# Tuning a minibinder for an archaeal NYN domain protein

The target is an NYN domain-containing protein from Pyrococcus kukulkanii. Its binding site spans a helix with exposed hydrophobic side chains and the neighboring strands and loops.

Target sequence: MLVDLENVVLGLRDLYGEDARLDRDVNWKALFMYLEGLGYEVVIARGFASPFYLGKLDQINNLERAGIHVELTPSFKAGDRVKTLTDSEMIVEGMSVLYERPFIEALIIISGDKDFVPLADKARELGKEVLFAGFMHTMARVITERYGVIDLAQFTSERLEVGGVKNEVIASL

Starting minibinder: MSRKEIKEMIARLAAVLLYEKLRDFIIDDGLSKSETEEAIDDFIVIAKGHGVTDRDIERYVDMARRI

Every structure and outcome described here is computed rather than measured.

The binder has 67 residues, so all higher residue numbers belong to the target. Its first helix runs from target Tyr99 toward Phe76, and its second lies beside target Pro74 through Gly79. Each candidate modifies the baseline, the best design so far, and only improvements carry forward.

## 1. Position 14

Does swapping alanine 14 to asparagine gain affinity?

Result: No, predicted affinity falls sharply.

Ala14, in the first helix, rests against target Val92. The candidate has no reliable pose, suggesting that a larger, polar group fits this hydrophobic spot poorly.

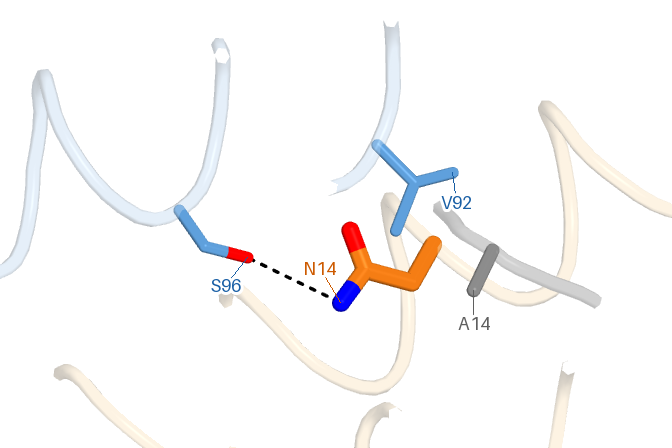
Alanine 14 (gray) to asparagine (orange), with target Val92 and Ser96 in blue. Throughout, dashed lines are the polar contacts of just the one model drawn; the text follows the consensus of the predictions, so the two can differ.

## 2. Positions 35 and 45

Would swapping glutamate 35 to serine and valine 45 to methionine be preferable?

Result: No, the baseline is predicted to bind far better.

In the second helix, Glu35 touches target Lys77 and Ala78 and hydrogen-bonds to Gly79's backbone, while Val45 has no consistent partner. Docking becomes uncertain, perhaps because serine cannot reach as far, though either swap could be responsible.

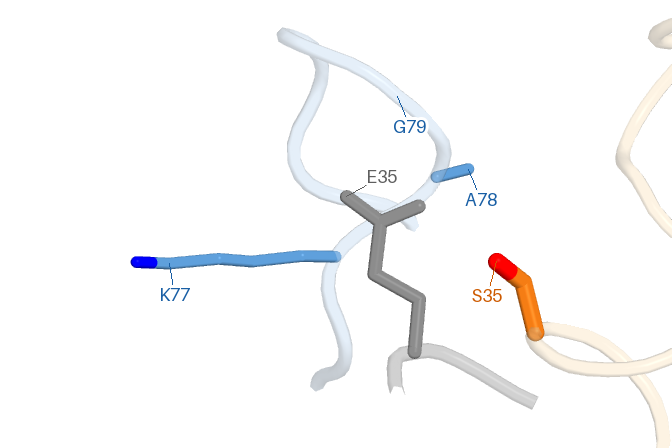
Glutamate 35 to serine, near target Lys77, Ala78 and Gly79.

## 3. Positions 43 and 46

Do phenylalanine 43 to isoleucine and isoleucine 46 to alanine improve or worsen binding?

Result: They improve predicted binding, giving a new baseline.

Phe43 only grazes target Leu85, whereas Ile43 meets Phe76. Ala46 gives up target Leu85 and Glu89 and just brushes Pro74. The binder shifts, bringing its Leu22 against Phe76, so trimming the second helix may let it settle differently.

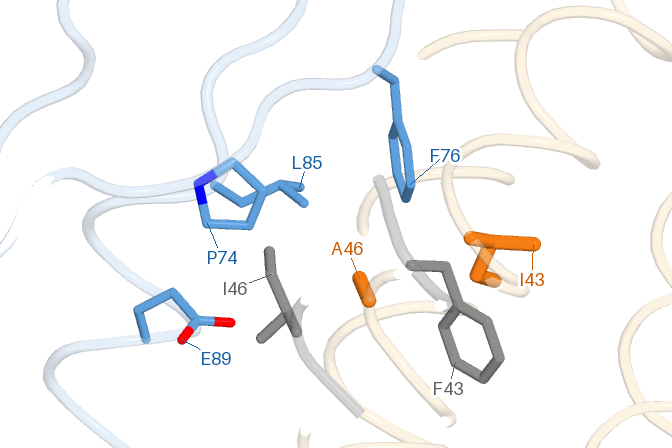
Phenylalanine 43 to isoleucine and isoleucine 46 to alanine, near target Pro74, Phe76, Leu85 and Glu89.

## 4. Positions 22, 29 and 35

Does a candidate with leucine 22 to histidine, aspartate 29 to alanine and glutamate 35 to aspartate outperform the baseline?

Result: No, it is predicted to underperform badly.

Leu22 contacts target Phe76, while Asp29 and Glu35 engage Arg81. No dependable pose emerges, possibly because hydrophobic and charged contacts are disturbed together.

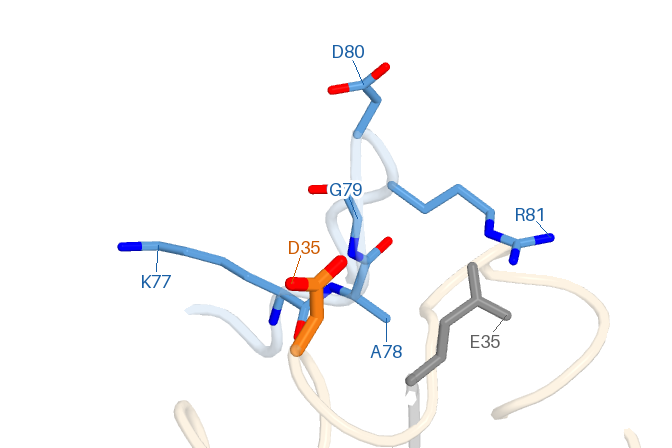
Glutamate 35 to aspartate, overlaid on the baseline pose near target Ala78 and Arg81.

## 5. Position 25

Will swapping phenylalanine 25 to tyrosine make binding worse?

Result: Yes, much worse in the prediction.

Phe25, in the first helix, nestles among target Phe76, Ala78, Arg81 and Lys83. Tyrosine adds only a hydroxyl, yet placement becomes uncertain, suggesting little tolerance for a polar tip.

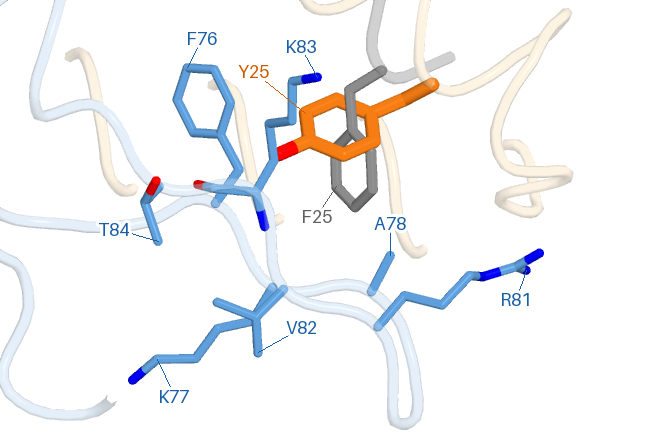
Phenylalanine 25 to tyrosine, overlaid on the baseline pose near target Phe76 and Lys83.

## 6. Position 21

Is lysine 21 to leucine an affinity-raising swap?

Result: No, predicted affinity drops steeply.

Lys21, in the first helix, lies against target Leu85 and forms a salt bridge with Asp87. Leucine leaves no trustworthy pose. The bridge probably matters more than any repulsion from nearby target Lys83.

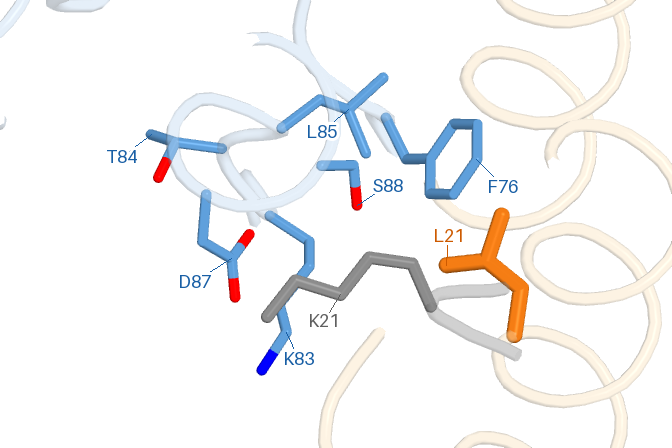
Lysine 21 to leucine, overlaid on the baseline pose near target Leu85 and Asp87.

## 7. Position 43

Would isoleucine 43 to phenylalanine be preferred over the baseline?

Result: Yes, it is predicted to bind better and carries forward.

Both side chains touch target Phe76, but an aromatic ring may fit against it better. Ala46 is now the only difference from the start, so the earlier gain does not require Ile43.

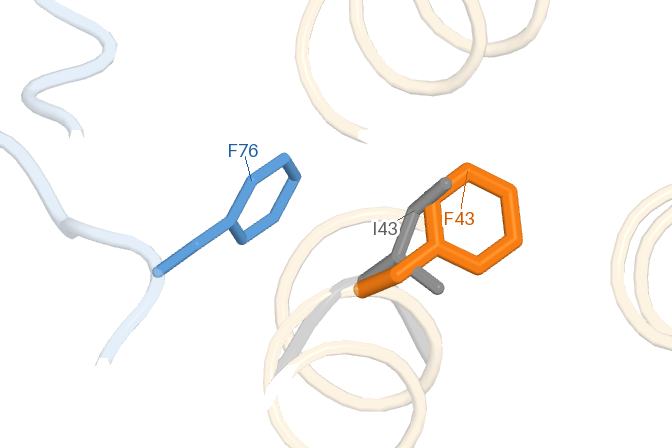
Isoleucine 43 to phenylalanine, beside target Phe76.

## 8. Positions 18, 21 and 35

Do leucine 18 to isoleucine, lysine 21 to methionine and glutamate 35 to aspartate help or hurt?

Result: They greatly worsen predicted binding.

Leu18 touches target Leu85, while Lys21 and Glu35 pair with Asp87 and Arg81 respectively. The candidate cannot be placed reliably. Losing Lys21's charge is again a plausible cause, though not isolated here.

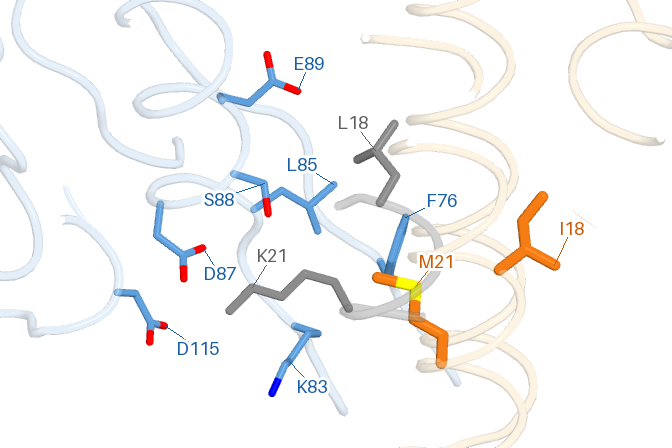
Leucine 18 to isoleucine and lysine 21 to methionine, overlaid on the baseline pose near target Leu85 and Asp87.

## 9. Positions 13 and 25

Does combining leucine 13 to isoleucine with phenylalanine 25 to valine beat the baseline?

Result: No, modelled binding is weaker.

Ile13 keeps the contact with target Met95. Phe25 reaches across target Phe76 to Ala78 and Arg81 to Lys83, whereas valine reaches only Lys83. Binder Glu35 also loses its Arg81 bridge. The missing ring is the likelier cause.

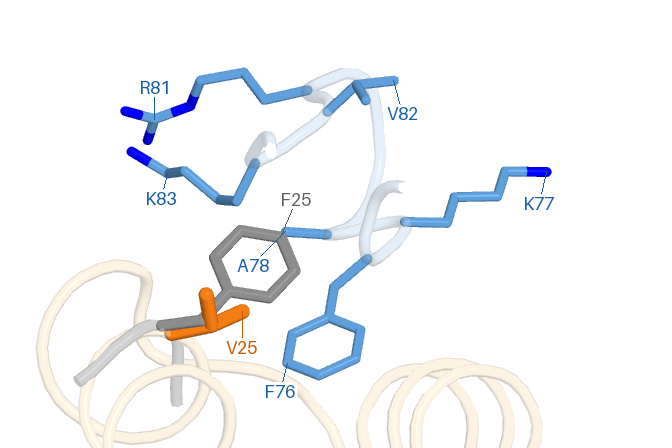
Phenylalanine 25 to valine, near target Phe76, Arg81 and Lys83.

## 10. Positions 13, 25 and 39

Will leucine 13 to glutamine, phenylalanine 25 to tyrosine and alanine 39 to leucine weaken binding?

Result: Yes, predicted binding is far worse.

Polar Gln13 lets go of target Met95. Tyr25 hydrogen-bonds to the backbone of target Thr84 but covers less of the strands. Leu39 leans more fully on Phe76, apparently without making up for these losses.

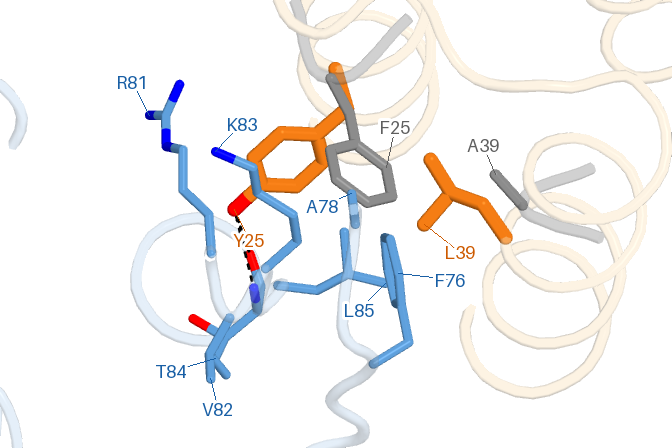
Phenylalanine 25 to tyrosine and alanine 39 to leucine, near target Phe76, Lys83 and Thr84.

## 11. Positions 25, 31 and 43

Do phenylalanine 25 to isoleucine, leucine 31 to phenylalanine and phenylalanine 43 to tyrosine raise affinity?

Result: No, computed affinity is much lower.

Leu31, in the binder's loop, touches target Ala78 and Arg81, and both phenylalanines meet Phe76. Reshaping this hydrophobic cluster leaves no convincing pose, and no single swap can be blamed.

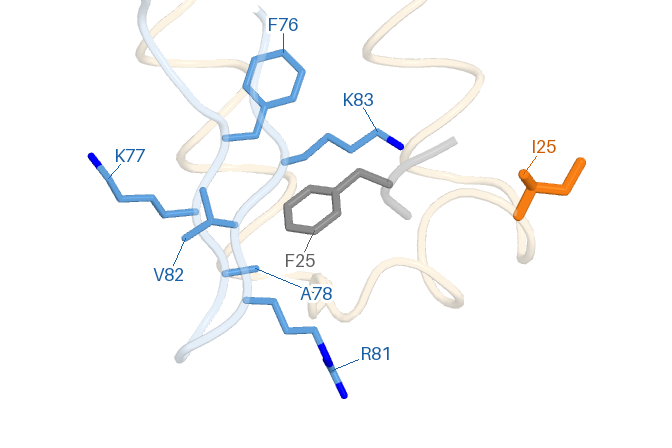
Phenylalanine 25 to isoleucine, overlaid on the baseline pose near target Phe76 and Arg81.

## 12. Positions 17, 22 and 46

Would leucine 17 to alanine, leucine 22 to arginine and alanine 46 to phenylalanine be preferable?

Result: No, the prediction strongly favors the baseline.

Leu17 sits against target Ser88 and Ile91, Leu22 against Phe76, and Ala46 near Pro74. Docking becomes unreliable, which could reflect a cavity at 17, a buried charge at 22 or crowding at 46.

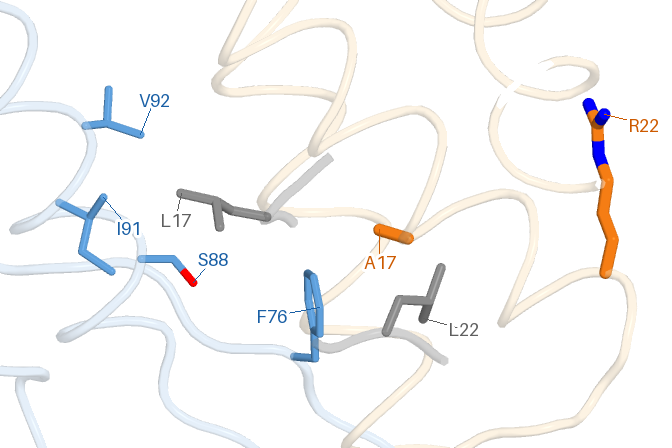
Leucine 17 to alanine and leucine 22 to arginine, overlaid on the baseline pose near target Phe76 and Ile91.

## 13. Positions 6 and 29

Do isoleucine 6 to lysine and aspartate 29 to glutamate improve or worsen binding?

Result: Neither; predicted binding is similar, and the baseline stays.

At opposite ends of the first helix, Lys6 still touches target Tyr99 and Glu29 still touches Arg81. Each adds a backbone-mediated hydrogen bond, while binder Glu35 loses contact with Ala78. These changes may offset each other.

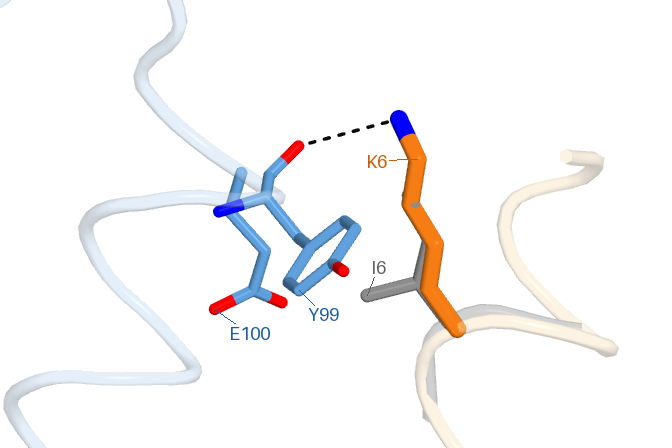
Isoleucine 6 to lysine, near target Tyr99 and Glu100.

## 14. Position 43

Does phenylalanine 43 to aspartate outperform the baseline?

Result: No, it is predicted to fall far behind.

A short, charged group replaces the ring against target Phe76, and no reliable pose remains. This spot appears to need a hydrophobic side chain.

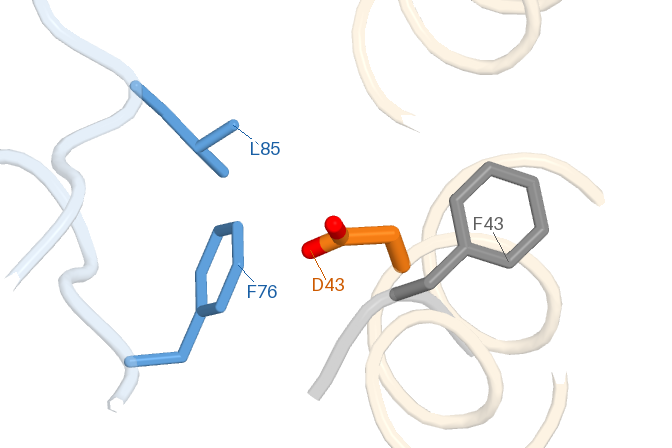
Phenylalanine 43 to aspartate, near target Phe76 and Leu85.

## 15. Positions 42 and 50

Will aspartate 42 to isoleucine and histidine 50 to lysine make binding worse?

Result: Yes, predicted binding weakens.

In the second helix, Ile42 touches more of the target but loses the hydrogen bond to Lys77's backbone. Lys50 trades a hydrogen bond with Glu89 for a salt bridge with Glu93. The binder shifts and its Leu22 leaves Phe76, which may outweigh the added contacts.

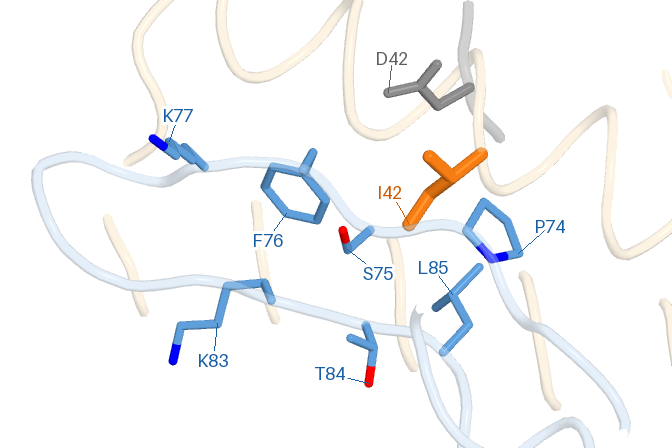
Aspartate 42 to isoleucine, near target Pro74, Phe76 and Lys77.

## 16. Positions 29, 45 and 46

Do aspartate 29 to glutamate, valine 45 to glutamate and alanine 46 to isoleucine gain affinity?

Result: Yes, predicted affinity improves, and all three carry forward.

The longer Glu29 forms a salt bridge with target Arg81, Ile46 rests on Pro74 and Phe76, and Glu45 makes no lasting contact. Credit is unclear, since Glu29 also appears in a neutral candidate and removing Ile46 helps the starting design.

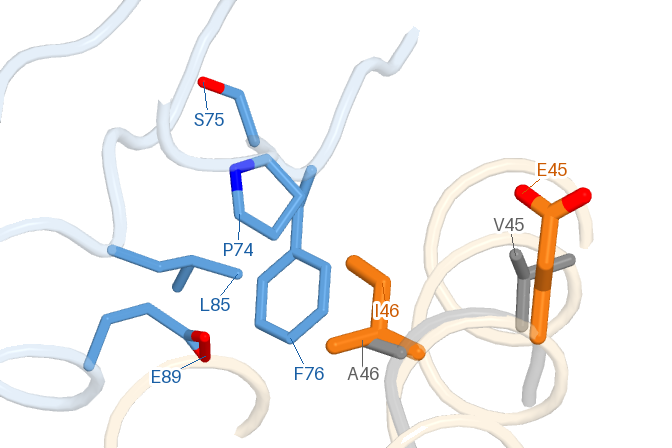
Valine 45 to glutamate and alanine 46 to isoleucine, with target Pro74 and Phe76.

## 17. Position 25

Would phenylalanine 25 to leucine be preferred for engaging the target?

Result: No, the baseline is expected to bind far better.

Leucine keeps only target Phe76 among the ring's partners. The binder moves, and its Leu17 leaves Ser88 and Ile91 for Val92. Hydrophobicity alone seems insufficient at position 25.

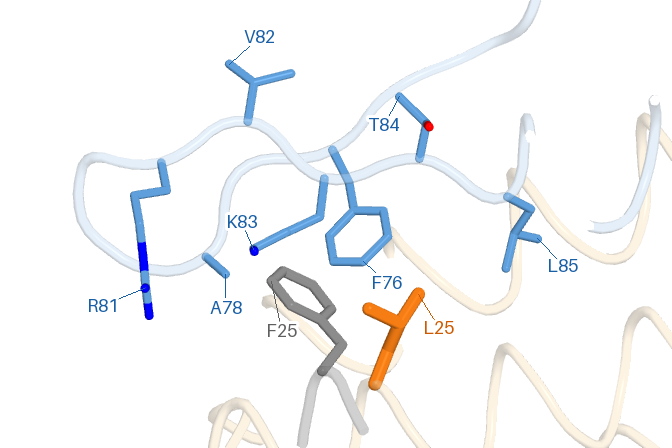
Phenylalanine 25 to leucine, near target Phe76, Arg81 and Lys83.

## What this target wants

Candidate 16 is the overall best, predicted to bind far better than the start. Its net swaps are aspartate 29 to glutamate and valine 45 to glutamate.

Final sequence: MSRKEIKEMIARLAAVLLYEKLRDFIIDEGLSKSETEEAIDDFIEIAKGHGVTDRDIERYVDMARRI

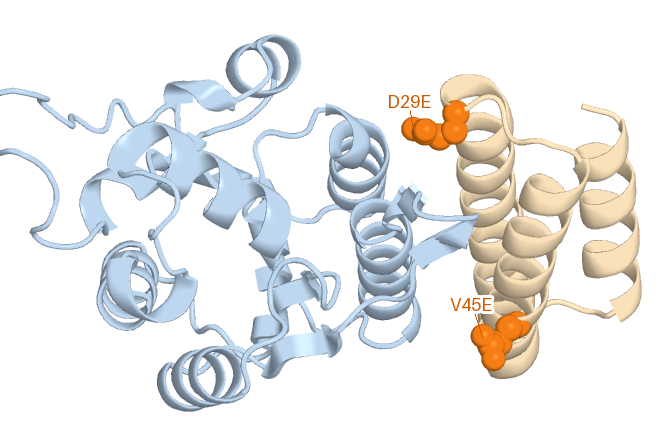
The final complex, with the target pale blue, the binder pale orange and its changed side chains, Glu29 and Glu45, as orange spheres.

The predictions favor a hydrophobic cluster around target Phe76: phenylalanine at binder positions 25 and 43, supported by Leu22 and, in the final design, Ile46. Along the target helix they favor a small Ala14 against Val92, and probably nonpolar Leu13 and Leu17. The preferred design also pairs Lys21 with target Asp87, Glu29 and Glu35 with Arg81, and Asp42 with Lys77's backbone, though those acidic residues change only alongside other swaps.

The predictions argue against replacing Phe25, even with tyrosine or leucine, removing Lys21's charge, or putting a larger polar group at 14 or an acid at 43.